Client: My target is an Asp23/Gls24 family envelope stress response protein from the Terrabacteria group, possibly just one domain.

Target: MVIAPRVLEVITGIAAAKVDGVHSLQNKRVADSWSKTSLNKGVYLETDDEGQVTADIYVYLEYGVNVPAVSMDIQRAVKTAVYNYAEVQVAAVNIHVS

Starting nanobody: QVQLQESGGGLVQAGGSLRLSCAASGRTDSIEAMGWFRQAPGTEREFVAAIERRSESTYYADSVKGRFTISIDKAKNTVYLQMNSLKPEDTAVYYCAAKALLEYGITKTYWGQGTQVTVSS

Folding the sequences together gives this model.
């Protein structure tokens, strides 16, 4: 009966971390408090009034990788994982590279 | 869904004080944090202060630390912003915001209509 309250953050983080070229997720620290209520995994999932879900993912990539290519791989992996688990279509996956 | 209603804005002289209130109604059990943002003409909306509902931990923008205090009355689902030592630079429309935790960890931010605060010299 108990559903893990932040399960999509975990699933999204795992999907992103498994992509070839990703070193690790980063915990983005921001000035406002809105990001502090997320798990410290560098993943943020929000919906708007239209029901569109947006993911923001903060990553460190391995040195020398093709950043656009790895970013596209992350976007595809995350969209697939979230849809397979929750049947939620993620309208945008924004990749933030350090 | 959540509805937010601000009150307490107005005109005040520099050095003065004002207290803003924001009452939440609707699905208030989903709210994990409440806070205040402000927007002056020609600028982007900026964070002012926030409070986590359960822990009551507070967070402030550097520009308001020591002058503004956020608090919450959980029984009334109402957040307050006590604004002291007001400066002309604090002039803005102040928006209440509530961050709701939805299913699976997806969040949604709800906004109030805004209340005008004008600080004259």
């Amino acid at each position: 009966m108990v559903i893990a309250p932040r399960v999509l953050e975990v699933i999204t983080g795992i999907a992103a971390a498994k992509v070839d070229g990703v070193h690790s997720l980063q915990n983005k620290r921001v000035a406002d408090s809105w990001s502090k209520t997320s798990l410290n995994k560098g993943v943020y999932l929000e919906t708007d009034d239209e029901g569109q879900v947006t993911a923001d993912i903060y990553v460190y990539l391995e040195y020398g990788v093709n950043v656009p290519a790895v970013s596209m791989d992350i976007q595809r992996a995350v969209k697939t994982a979230v849809y397979n688990y929750a049947e939620v279509q993620v309208a945008a996956v924004n990749i933030h590279v350090s | 869904q959540v509805q937010l209603q601000e009150s307490g804005g107005g005109l005040v002289q520099a050095g003065g004080s004002l207290r803003l209130s924001c009452a939440a109604s609707g699905r208030t059990d989903s709210i994990e944090a409440m806070g205040w943002f402000r927007q002056a003409p020609g600028t982007e909306r900026e964070f002012v202060a926030a409070i986590e509902r359960r822990s009551e931990s507070t967070y402030y923008a550097d520009s308001v630390k020591g002058r503004f205090t956020i608090s919450i009355d959980k029984a009334k689902n109402t957040v307050y912003l006590q604004m002291n030592s007001l400066k002309p630079e604090d002039t803005a429309v102040y928006y209440c915001a509530a961050k709701a935790l939805l299913e699976y960890g997806i969040t949604k931010t709800y906004w109030g209509q805004g209340t005008q605060v004008t600080v004259s010299s």

How does the binder sit?

Consultant: Numbering sequentially along each chain, its CDR3 pairs backbone to backbone with the target strand at L45 and T47. Framework and CDR side chains surround the target's loop residue W34. All structures and outcomes here are computed, not measured.

Client: Take Y to D at position 104. This CDR3 tyrosine packs against target V7, L8, Y85 and A86, with a backbone hydrogen bond to L8. Is the change predicted to give the target a stronger partner?

Consultant: No, a far weaker one is predicted, with no reliable pose. A short, charged aspartate probably suits this hydrophobic patch poorly.

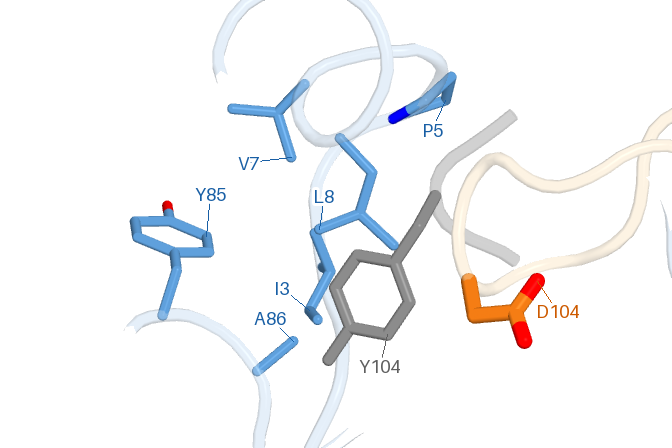
Y to D at position 104 near target V7, L8, Y85 and A86, with the old side chain gray, the new one orange and target residues blue. Each close-up shows one of several predicted models, with close polar atoms joined by dashes; some don't hold up in repeat predictions, and the text doesn't count them.

Client: What are A to V at position 97 and K to Q at 99 likely to do to binding? Both CDR3 residues contact target W34, and the lysine hydrogen-bonds to its backbone and to target T37.

Consultant: Likely diminish it, by prediction, and the pose becomes uncertain. Valine may crowd the tryptophan, or glutamine may lack lysine's reach.

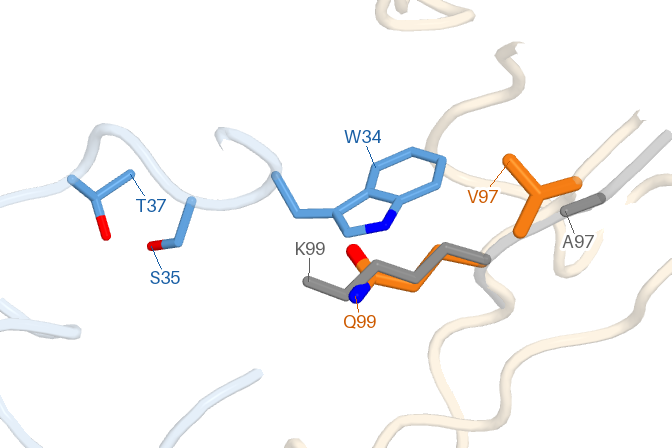
A to V at position 97 and K to Q at 99, near target W34 and T37.

Client: Is the binder predicted to bind better or worse after E to A at position 32 and Y to V at 104? The CDR1 glutamate makes a salt bridge with target R6 and a hydrogen bond to T37; the tyrosine covers the hydrophobic patch.

Consultant: Worse, by prediction, with no dependable pose. Alanine cannot make those polar bonds and valine offers less surface, so either could be responsible.

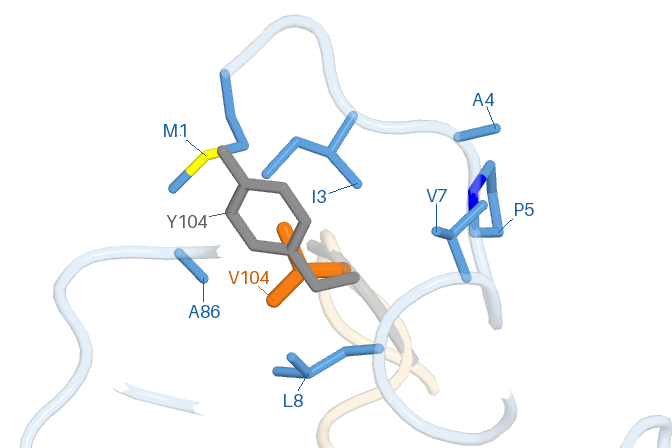
Y to V at position 104, near target V7, L8 and A86.

Client: In CDR1, S30 has no lasting target contact, while A33 rests against target W34. Do S to G at position 30 and A to L at 33 improve modelled binding?

Consultant: No, the prediction is roughly neutral. Leucine also reaches target T37, and binder T109 gains a hydrogen bond to target E46, without evident benefit. The starting sequence remains the working design.

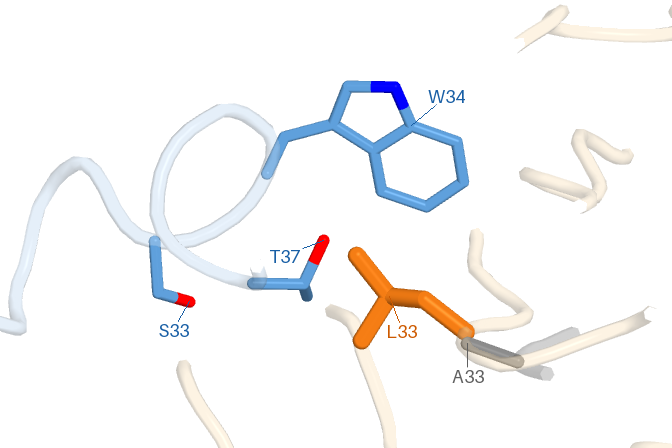
A to L at position 33, near target W34 and T37.

Client: What do A to S at position 50 and K to R at 108 do to the computed strength of the complex? The CDR2 alanine touches target W34; the CDR3 lysine lies against target T47 and forms a salt bridge with D49.

Consultant: Nothing notable is predicted, so neither is kept. Serine adds a hydrogen bond to the target's W34 backbone, and arginine preserves the salt bridge, suggesting either positive side chain serves.

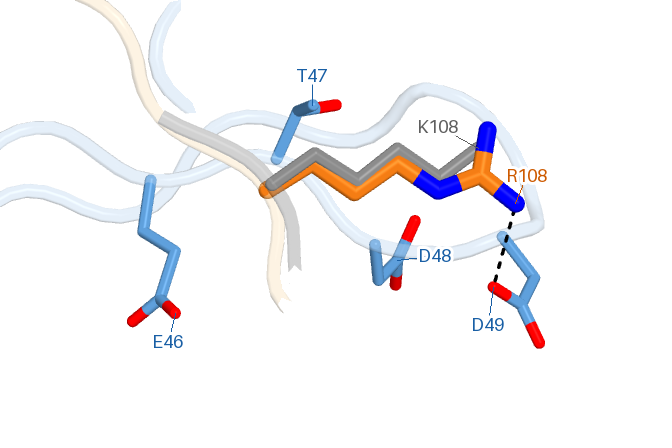
K to R at position 108, near target T47 and D49.

Client: Assess whether E to R at position 32, replacing the partner of target R6 and T37, damages predicted binding.

Consultant: It does; predicted binding suffers badly, and no convincing pose emerges. Facing target R6 with another positive charge probably turns attraction into repulsion.

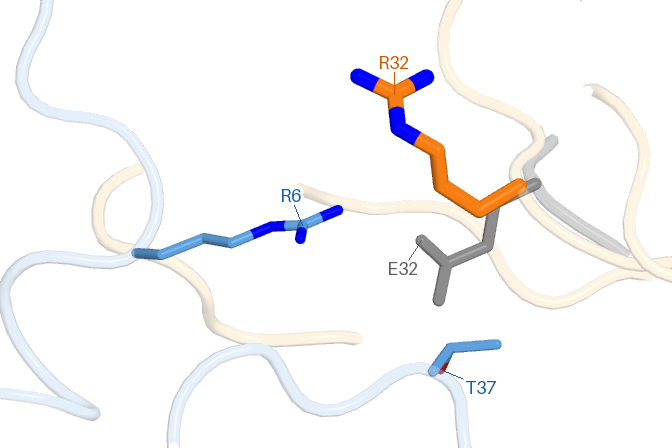
E to R at position 32, near target R6 and T37.

Client: In CDR2, Y59 grazes target K36, and in CDR3, L101 leans on target R6. Are Y to Q at position 59 and L to I at 101 expected to make a stronger partner?

Consultant: No, an equivalent one in the model, so both are dropped. Glutamine packs against target W34, while isoleucine only brushes P5 and R6. A gain and a loss may cancel.

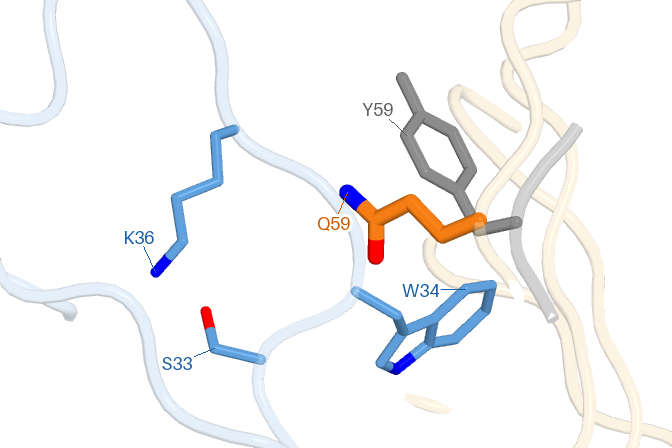
Y to Q at position 59, near target W34 and K36.

Client: What should I expect from G to S at position 35 and I to F at 106? The CDR1 glycine skims target W34; the CDR3 isoleucine nestles among target L8, L45, E46, T47 and V53.

Consultant: Greatly diminished binding is expected, with no settled pose. Either larger side chain could overfill a snug space.

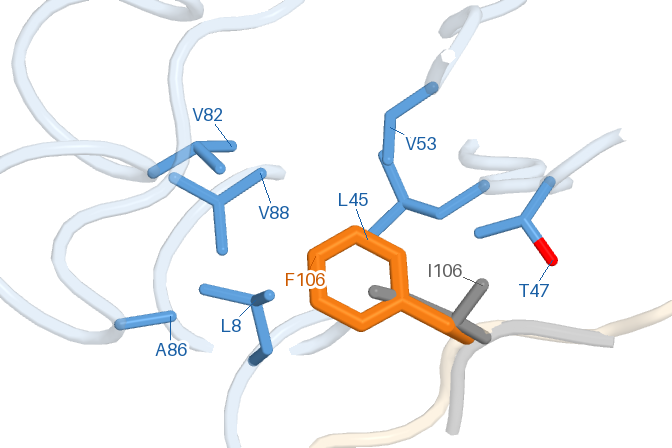
I to F at position 106, near target L8, L45, T47 and V53.

Client: Would predicted binding be better or worse after Y to V at position 59 alone, where the tyrosine just reaches target K36?

Consultant: Better, the prediction says, and this becomes the working design. Valine only lightly touches target V30, W34 and K36, so the contacts don't explain the gain.

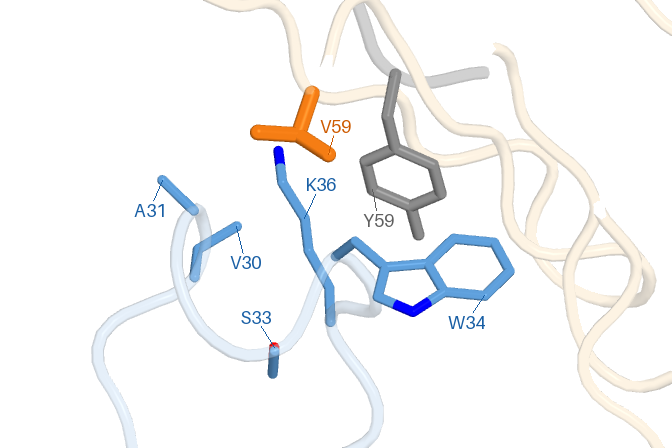
Y to V at position 59, near target V30, W34 and K36.

Client: Do A to Y at position 50 and T to F at 107 improve computed binding? The alanine sits against target W34, and the CDR3 threonine makes the backbone pairing with target L45 and T47, plus another hydrogen bond to the L45 backbone.

Consultant: Yes, predicted binding improves, and both carry forward. Tyrosine packs against target W34 and T37; phenylalanine keeps the pairing and meets target R6, S38 and Y44. The two rings probably bury more surface, though their shares are unknown. The gain comes despite binder E32 losing its salt bridge and binder Y104 leaving target Y85 and A86.

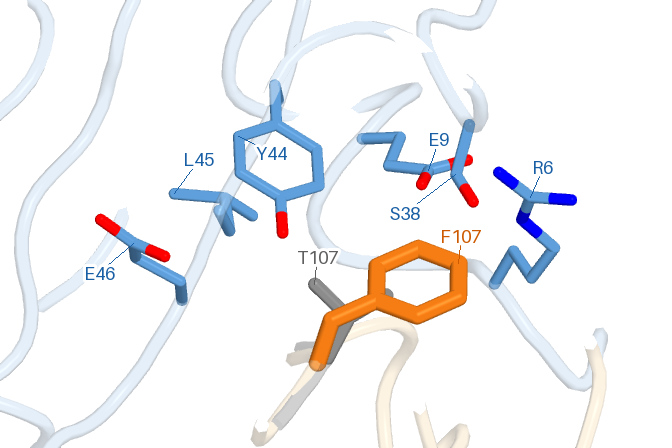
T to F at position 107, near target R6, S38, Y44 and L45.

Client: What do A to L at position 33 and T to V at 109 do to the complex's predicted strength? The alanine now hardly meets target W34, while the CDR3 threonine packs against it and hydrogen-bonds to it.

Consultant: They strengthen it in the model, and both stay. Leucine contacts target W34 and T37; valine keeps the packing without the hydrogen bond. Binder Y50 gains a hydrogen bond to target A31's backbone, and binder K99 reaches target S38 and Y44. A more hydrophobic surround may suit the tryptophan, but this leucine was in a neutral pair earlier, so it may depend on its neighbours.

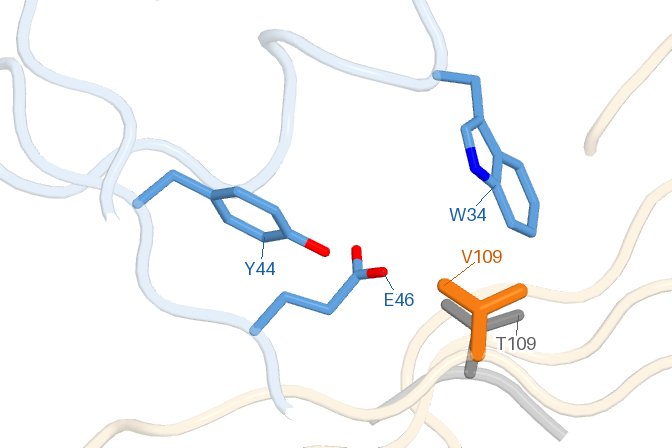
T to V at position 109, near target W34, Y44 and E46.

Client: Assess whether V to I at position 59 and L to N at 102 damage modelled binding. The valine now lies against target D32, and the CDR3 leucine brushes target T47.

Consultant: They do; predicted binding falls sharply, with no trustworthy pose. These modest contacts don't account for so large a drop.

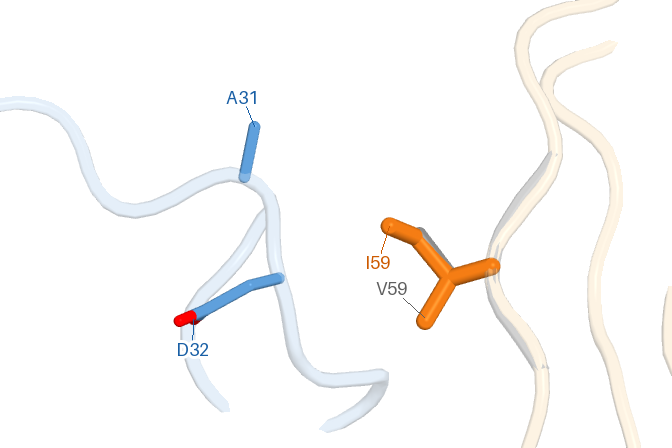
V to I at position 59, overlaid on the working design's pose near target A31 and D32.

Client: In CDR2, S57 makes no persistent contact, and V59 meets target D32. Are S to R at position 57 and V to Y at 59 expected to give a stronger partner?

Consultant: Yes, a stronger one is predicted, and it becomes the working design. Arginine reaches target A31, and the restored tyrosine packs against D32. Both may help hold that loop, though neither earns the credit alone. Since valine beat tyrosine earlier, the preference at 59 may depend on context.

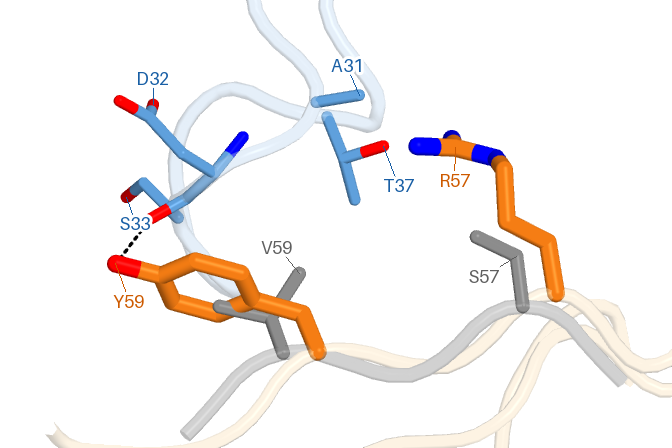
S to R at position 57 and V to Y at 59, near target A31 and D32.

Client: What are Y to W at position 59 and G to E at 105 likely to do? The tyrosine contacts target D32; the CDR3 glycine passes lightly by target R6, E9 and L45.

Consultant: They are expected to diminish binding severely, and the pose is unresolved. Tryptophan may be too bulky, or glutamate may crowd the site and repel target E9.

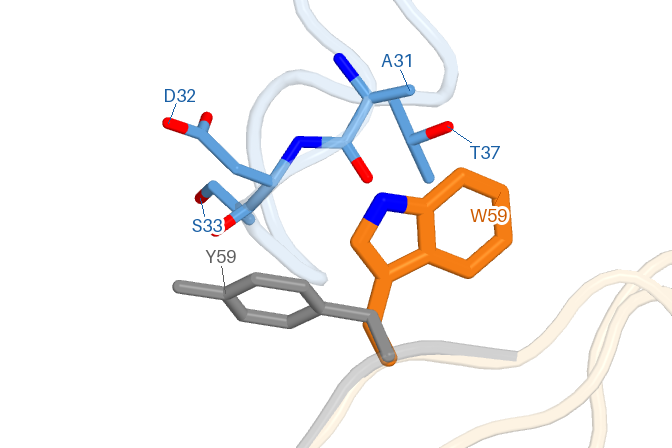
Y to W at position 59, overlaid on the working design's pose near target A31 and D32.

Client: Is computed binding better or worse after Y to R at position 50 and I to N at 106? The tyrosine hydrogen-bonds to target A31's backbone and covers S33, W34 and T37; the isoleucine contacts target L8 and L45 through T47.

Consultant: Far worse, by prediction, with no credible pose. Both put more polar groups into closely packed sites, so either could be costly.

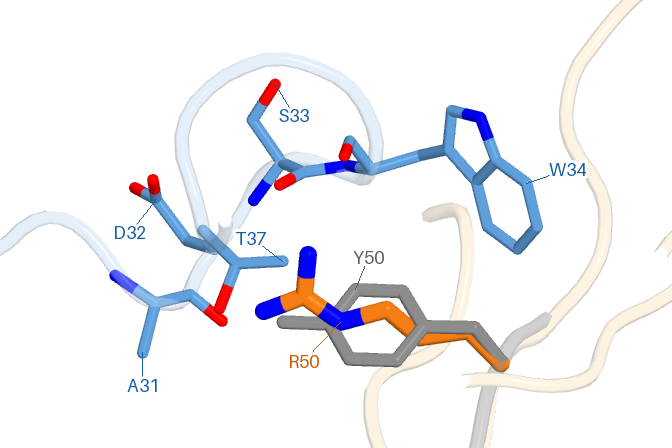
Y to R at position 50, overlaid on the working design's pose near target A31, W34 and T37.

Client: Are Y to S at position 50 and K to V at 108 expected to improve binding? That tyrosine lies along the target's W34 loop, and the lysine pairs with target D49.

Consultant: No, they make predicted binding much worse, leaving the placement unclear. Serine was tolerated in a pair earlier, but here it removes a well-packed ring, while valine cannot form the salt bridge. Either loss may matter.

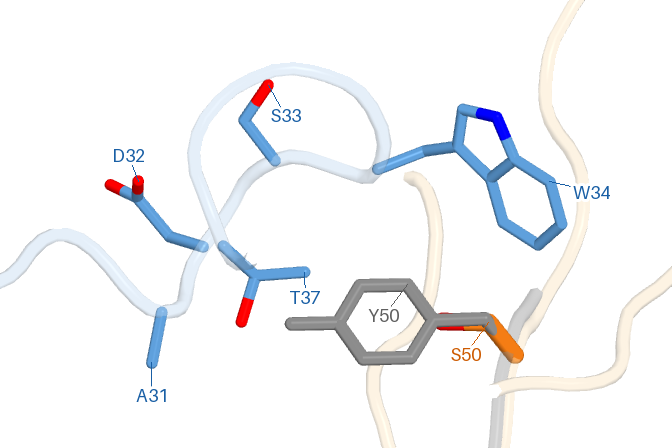
Y to S at position 50, overlaid on the working design's pose near target A31, W34 and T37.

Client: What do M to F at position 34 and Y to D at 104 do to the complex? The CDR1 methionine grazes target W34; the tyrosine now packs against target I3, V7 and L8.

Consultant: They weaken it greatly in the model, with no firm pose. This aspartate alone was very costly in the first round, making it the likelier cause, though phenylalanine may contribute.

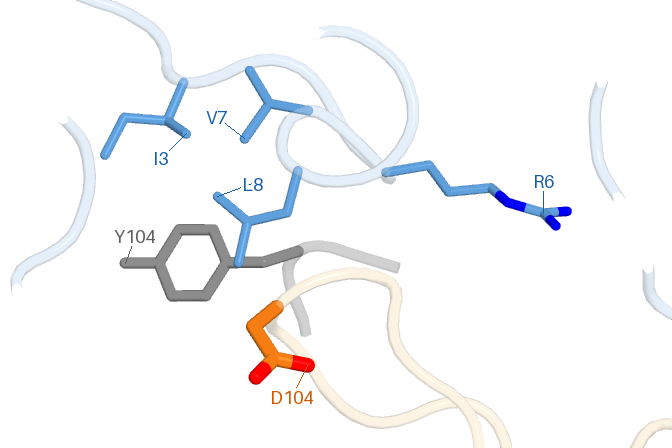
Y to D at position 104, overlaid on the working design's pose near target I3, V7 and L8.

Client: Which design comes out best?

Consultant: The one carrying L33, Y50, R57, F107 and V109, with tyrosine back at 59. It is predicted to bind far better than the start, with a confidently modelled interface.

Final design: QVQLQESGGGLVQAGGSLRLSCAASGRTDSIELMGWFRQAPGTEREFVAYIERRSERTYYADSVKGRFTISIDKAKNTVYLQMNSLKPEDTAVYYCAAKALLEYGIFKVYWGQGTQVTVSS

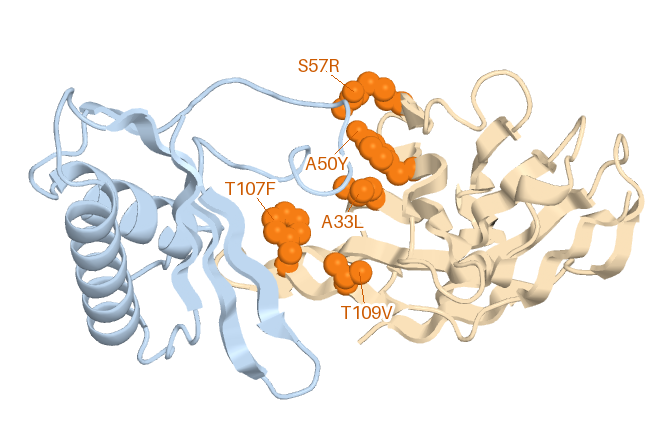
The whole final complex, with the target pale blue, the binder pale orange and side chains that differ from the start as orange spheres.

Client: So what does this target want?

Consultant: The predictions favor enclosing target W34 with hydrophobic and aromatic side chains: binder L33, F37, F47, Y50 and a small A97, with K99 bonding to the target's backbone. Binder R57 and Y59 extend the contact to target A31 and D32.

In CDR3, they favor tyrosine at 104 over target V7 and L8, isoleucine at 106, phenylalanine at 107 with its backbone paired to the target strand, and a positive residue at 108 facing target D49.

They disfavor aspartate at 104 and, in the starting pose, arginine at 32. On evidence from paired mutations only, they also argue against enlarging the glycines at 35 and 105, making 106 aromatic or polar, and giving up the ring at 50 or the charge at 108.